Side-chain substitutions in a nanobody against a bacterial cyclic nucleotide-binding domain

The target, a bacterial cyclic nucleotide-binding domain protein: MFNFKKRENDQWSKTMFKRKFVEILSETKVFQGMTREELKTISKHCKRINFEKGEVLIGIDQEPPGFFIVIHGRLKVMLPQHVAGRKEQRISAVNLNVLHEGDCFGEYSLIEKTRTTASVVAEEPGEALKIPSADFDRVLADDRMAKIIYQNILQILIKRLRKKESELDLVLLAA

The starting binder, a nanobody: QVQLQESGGGLVQPGGSLRLSCAASGTIVSDNTMGWYRQAPGKERELVASIFSDGSTHYAESVEGRFTISRDNVKNTLYLQMNSLKPEDTAMYYCRDSYSGSWGQGTQVTVSS

The two are predicted to dock like this:
Amino acid sequence: MFNFKKRENDQWSKTMFKRKFVEILSETKVFQGMTREELKTISKHCKRINFEKGEVLIGIDQEPPGFFIVIHGRLKVMLPQHVAGRKEQRISAVNLNVLHEGDCFGEYSLIEKTRTTASVVAEEPGEALKIPSADFDRVLADDRMAKIIYQNILQILIKRLRKKESELDLVLLAA
Amino acid sequence: QVQLQESGGGLVQPGGSLRLSCAASGTIVSDNTMGWYRQAPGKERELVASIFSDGSTHYAESVEGRFTISRDNVKNTLYLQMNSLKPEDTAMYYCRDSYSGSWGQGTQVTVSS
């Protein structure tokens, strides 16, 4: 008669799948070292974005749309087969990287203040947290938050660079 | 609160043209990534075209060169111009606002002789 389990599951499911932005931010490498109050400030700039399989979250040659965090799902970073304004083309579209839960993207073009050179395409349905470009710039206007963000992004980029160096070394050793 | 209403579908012969419209309310089409998706019977829904807030576009390889996504910011309406239609383009076409995650109800396009 009374379905206590179903009612609690609905409340639990909404709470569990609708994690607060502060919790998501606190688990994100880019924001490690921030206080709870700083995370609350950043959370006011966040939007939740749902994506479908095949949806393009960042297009080629686009103004920087923002900073993104994968909440769940899987995405790929792609270079196009055809490069606009050039005769030469790649044999096929190139998958540069696969993005999983907790990974961040969109930061390169935001930091460089340049148009995007790769696309980000969803491989399955999922969710991402977005901080629009103008709001990310407002966060960076705070010196302490900017220092933390830049230091953390630098660590992430160094790790990616060392991984690419290792991959290249394997190719060179095999030659 | 977000409402998307597609129109402009119909029956057309191969090689023909159609223009789909998606009237939006509760969202601003120029502020968001907007997209057209399609679903043929027995197949998964697939992306057809996207237009980003800065006006740049993306097309599925199967439609590139034949379809054009556009928007009218005054009318708050998204469009899909479909030229050189093929039987393989037969599907229910859906408008989507990526910000809200909202879908329209769809408009049927049938390409048949």

The site comprises target residues Arg48 to Phe51 and Lys130 in strands, with Glu52 to Gly59, Asp61 to Glu63 and Arg115 in loops. It mixes aliphatic side chains with charges of both signs. All structures and outcomes here are computed predictions, untested by experiment. Numbering is sequential along each chain, including the nanobody. Every substitution is made in the binder, and each variant is compared with the reference, the best design up to that point.

1. With N32S, T33I and S98V installed, the binder is predicted to be far superior to the starting design, which has no reliable placement on the target. Ile33 in CDR1 now rests against target Leu57, and Val98 in CDR3 against target Glu55, while Ser32 makes no consistent contact. Added nonpolar surface may help seat the binder, but the gain cannot be assigned to any one substitution. All three are carried forward in the new reference.

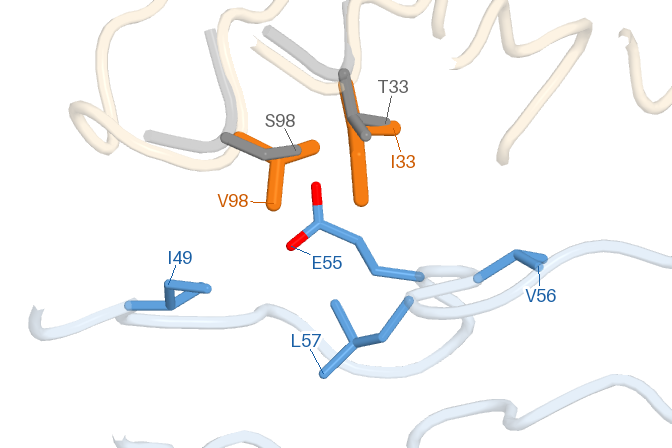
S98V and T33I near target Ile49, Glu55, Val56 and Leu57, with old side chains gray, new ones orange and target residues blue. Throughout, dashed lines are the polar contacts of just the one model drawn; only those that persist from model to model count as bonds in the text.

2. The Y99G variant is predicted to bind much less strongly. Tyr99 in CDR3 lies against target Lys47, Ile49 and Lys130 and hydrogen-bonds to Lys130. Glycine has no side chain to supply these contacts, which probably explains why the binder can no longer be placed with confidence. Tyr99 stays.

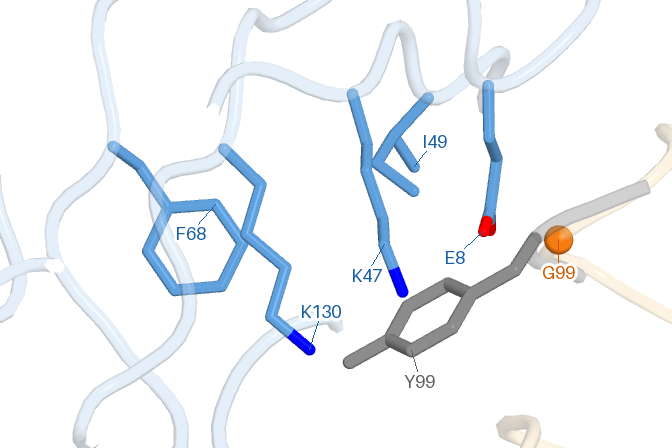
Y99G near target Lys47, Ile49, Phe68 and Lys130.

3. S56R leaves the binder's modelled hold on the target far looser. Ser56 in CDR2 only grazes target Asp61 and Gln62. Arginine might be expected to pair with the aspartate, yet no dependable binding mode emerges. Its bulk may be hard to accommodate, though the faint original contacts do not establish a cause. The reference is unchanged.

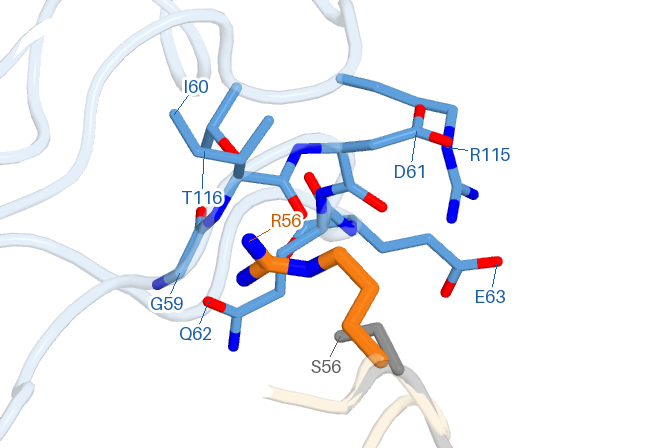
S56R, laid onto the reference pose, near target Asp61, Gln62, Glu63 and Arg115.

4. The substitution I33E greatly weakens the predicted hold. Ile33 offers a hydrocarbon surface to target Leu57, whereas the glutamate variant finds no settled position. A carboxylate is costly to strip of water, and leucine offers it no polar partner, which is the likely difficulty. Ile33 is retained.

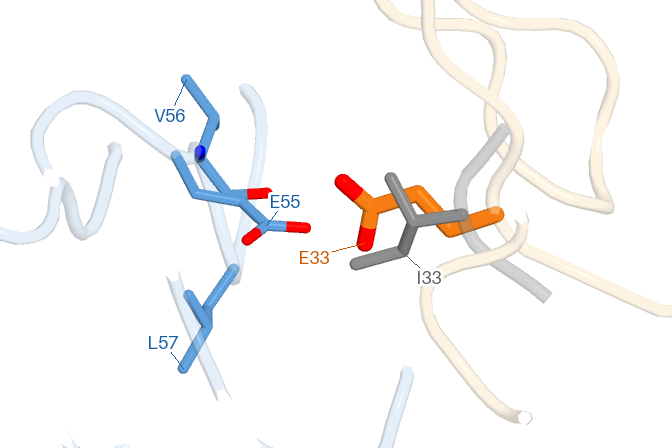
I33E near target Glu55, Val56 and Leu57.

5. With S56R, R96H and V98L installed, the binder is expected to be far inferior, and its placement becomes uncertain. In the reference, Arg96 of CDR3 forms a salt bridge with target Glu55 and a hydrogen bond to the backbone of target Asn50. Histidine is shorter and mostly neutral, and leucine adds bulk where Val98 meets Glu55. Since S56R is already damaging alone, the other two cannot be judged here. None is kept.

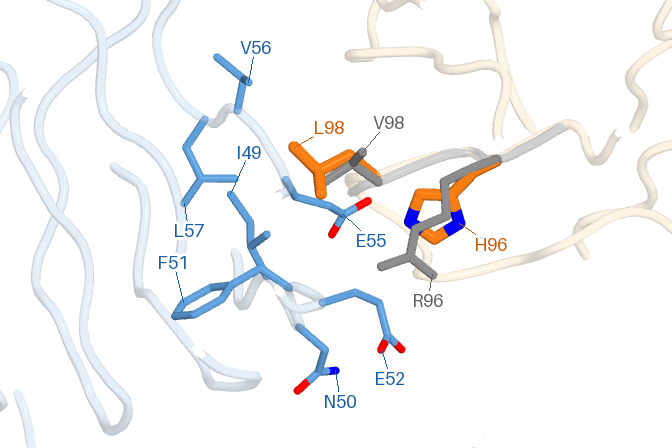
V98L and R96H, laid onto the reference pose, near target Asn50, Glu55 and Leu57.

6. The V98T variant is predicted to bind more strongly. Threonine has nearly the shape of valine, with a hydroxyl in place of one methyl group, so it still lies against target Glu55 and now also hydrogen-bonds to it. Binder Arg96 gains packing against the same glutamate, while binder Tyr37 loses its hydrogen bond to it. The exchange appears favorable overall, plausibly because Thr98 provides both fit and a polar partner. This variant becomes the reference.

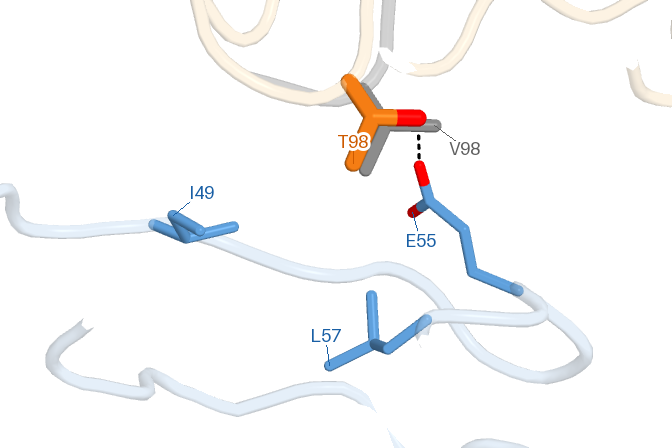
V98T near target Ile49, Glu55 and Leu57.

7. D54E leaves the computed hold much looser. Asp54 in CDR2 sits against target Gln62 and Glu63 and hydrogen-bonds to the Glu63 backbone. Glutamate keeps the charge and touches both residues, but bonds to Gln62 instead. The extra methylene probably carries the carboxylate past its backbone partner, so even a conservative substitution can be costly. Asp54 remains.

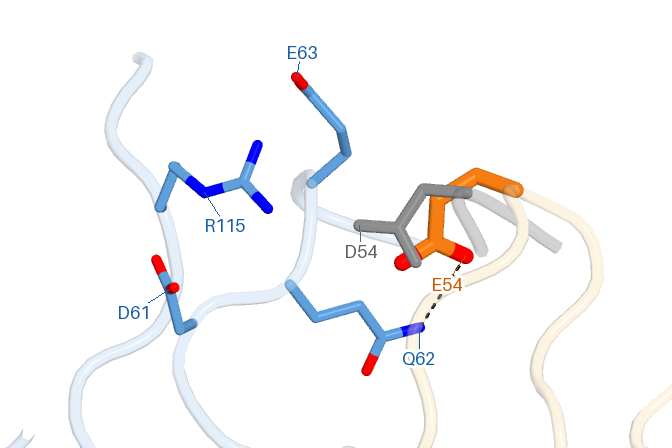
D54E near target Asp61, Gln62, Glu63 and Arg115.

8. The combination F52D, D54S and S102T sharply loosens the predicted hold, leaving no well-defined complex. Phe52 in CDR2 ordinarily covers target Val56, Ile58, Gly59 and Gln62, and aspartate replaces its ring with a small charged group. Serine at 54 may fall short of the Glu63 backbone, while Ser102 in CDR3 has no lasting contact to lose. The CDR2 changes are the likelier causes, although their effects cannot be separated. All three are discarded.

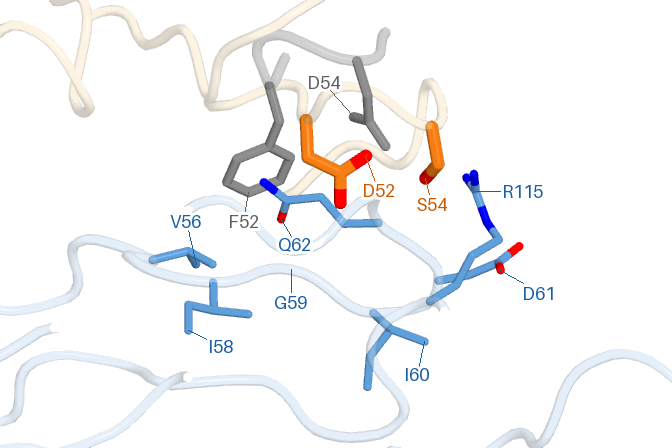
F52D and D54S near target Val56, Ile58, Gly59 and Gln62.

9. With D54N, S56N and Y99N installed, the binder is predicted to be far inferior and has no trustworthy orientation. Asparagine removes the charge at 54 beside target Glu63, enlarges 56 beside target Asp61 and Gln62, and at 99 removes the ring that meets target Ile49 and Lys130. Any of these could contribute, and the reference stands.

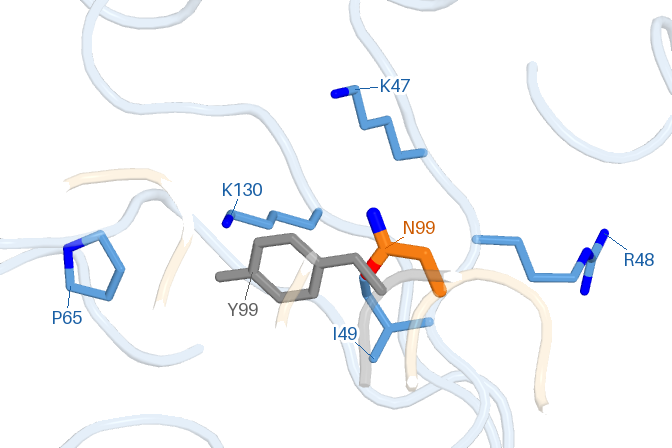
Y99N near target Lys47, Ile49 and Lys130.

10. The Y99E variant is predicted to bind about as strongly as the reference. Tyrosine's packing and hydrogen bond with target Lys130 give way to salt bridges with target Lys47 and Lys130, and contact with target Ile49 persists. Charge pairing seems to compensate for the missing ring. Read alongside glycine, this suggests that position 99 needs to reach Ile49 and engage a lysine, but need not be aromatic. With no clear gain, Tyr99 is kept.

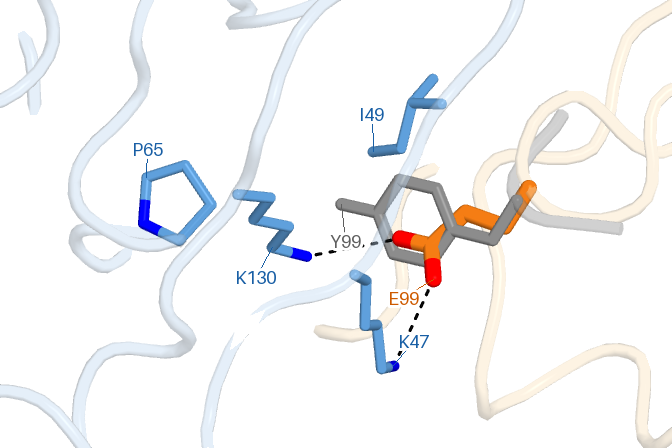
Y99E near target Lys47, Ile49 and Lys130.

11. F52I leaves the modelled hold far looser, with no convincing docked arrangement. Isoleucine is hydrophobic, but it is shorter than phenylalanine and branches close to the backbone. It probably cannot reproduce the flat face that Phe52 spreads over target Val56, Ile58, Gly59 and Gln62. Phe52 stays.

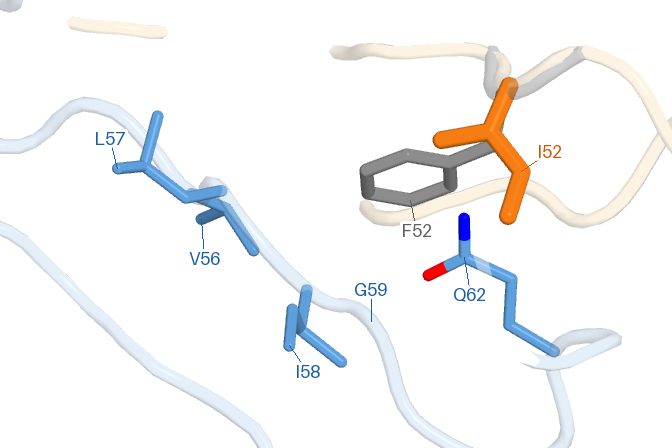
F52I, laid onto the reference pose, near target Val56, Ile58, Gly59 and Gln62.

12. The combination I33Y, D54K and R96N greatly weakens the expected hold, and the binder's position is unresolved. Tyrosine brings a large ring to the contact with target Leu57, lysine reverses the charge of the residue bonded to the target Glu63 backbone, and asparagine cannot form a salt bridge with target Glu55. Three contacts are altered at once, so none can be singled out. The variant is set aside.

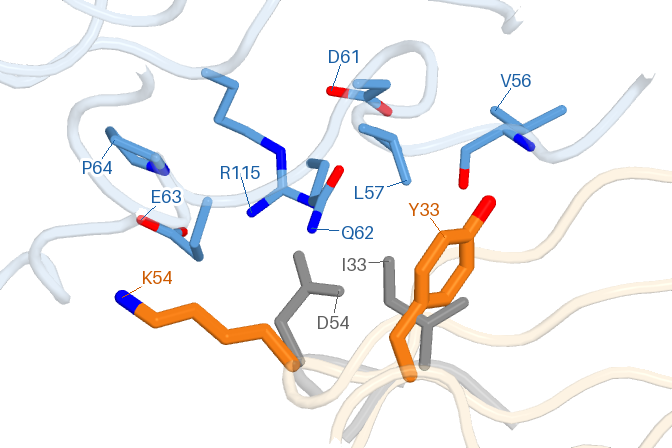
I33Y and D54K, laid onto the reference pose, near target Leu57, Gln62 and Glu63.

13. With I33L installed, the binder is predicted to be inferior, though the loss is smaller than with glutamate. Leucine packs against target Leu57 just as isoleucine does, so the contacts alone do not explain the difference. Isoleucine's branching nearer the backbone may give a better fit, and it is retained.

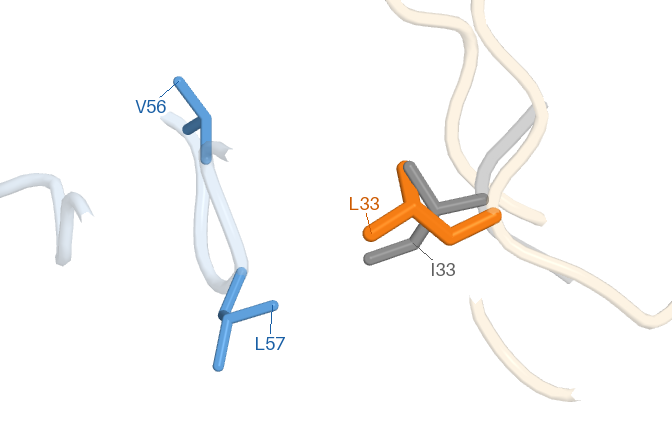
I33L near target Val56 and Leu57.

14. The F52V variant is predicted to bind much less strongly and has no clear placement. Valine is smaller still than isoleucine and presumably leaves much of the target surface from Val56 to Gln62 uncovered. The two results together suggest that hydrophobicity is insufficient here without the size or shape of the ring. The reference is unchanged.

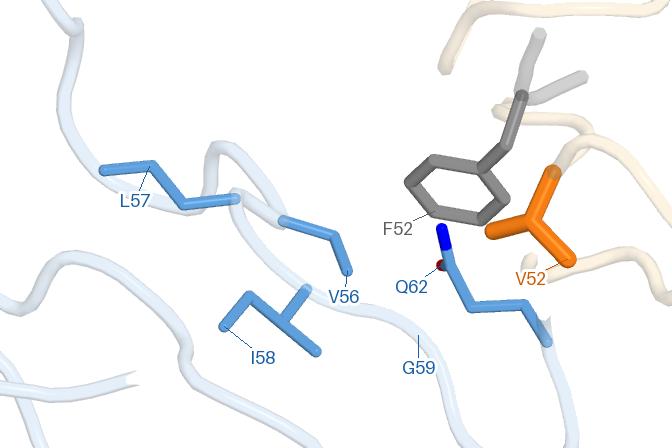
F52V near target Val56, Ile58, Gly59 and Gln62.

15. R96S leaves the computed hold far looser, and no reliable complex is modelled. Arg96 packs against target Glu55, pairs with its charge and hydrogen-bonds to the target Asn50 backbone. Serine has neither the length nor the charge to do likewise. This single substitution shows the importance of Arg96, which the earlier combinations could only suggest, and arginine is kept.

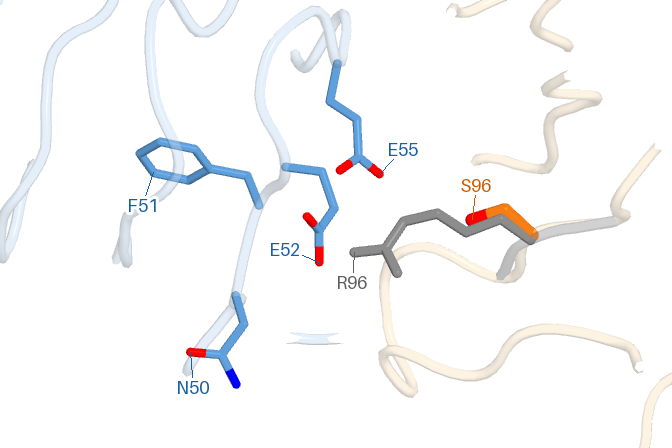
R96S, laid onto the reference pose, near target Asn50, Phe51, Glu52 and Glu55.

The best design overall is variant 6, which differs from the start by N32S, T33I and S98T. It is predicted to bind far better than the start, although its modelled interface is only moderately certain.

Its sequence: QVQLQESGGGLVQPGGSLRLSCAASGTIVSDSIMGWYRQAPGKERELVASIFSDGSTHYAESVEGRFTISRDNVKNTLYLQMNSLKPEDTAMYYCRDTYSGSWGQGTQVTVSS

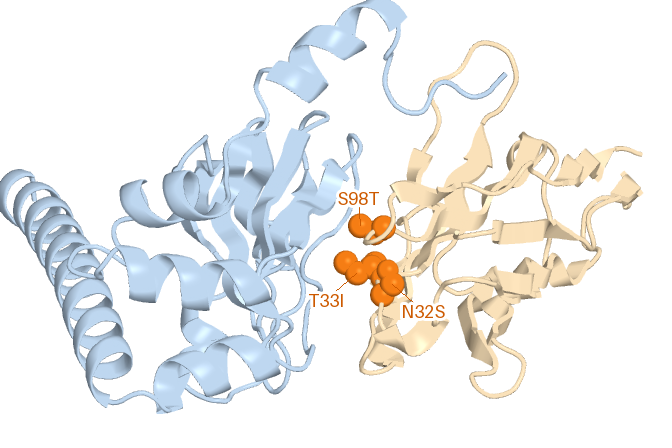
The final complex, with the target pale blue, the binder pale orange and the side chains that differ from the start as orange spheres.

Against this target, the predictions favor nonpolar contacts of the proper shape beside closely fitted polar ones. Binder position 52 prefers phenylalanine over the loop bearing target Val56, Ile58, Gly59 and Gln62, and position 33 prefers isoleucine against target Leu57. Target Glu55 is best served by a long, positive Arg96, which also reaches the target Asn50 backbone, and a compact, hydrogen-bonding Thr98. Position 54 favors the short reach of aspartate toward the target Glu63 backbone, while position 99 accepts tyrosine or glutamate beside target Ile49 and Lys130. Further contacts, never varied, join binder Glu44 to target Lys53 by a salt bridge and pack binder His58 and Trp103 against target Val56 and Glu52, respectively. The predictions argue against smaller aliphatic residues at 52, glutamate or even leucine at 33, lengthening the acid at 54, arginine at 56, and cutting back the side chain at 96 or 99.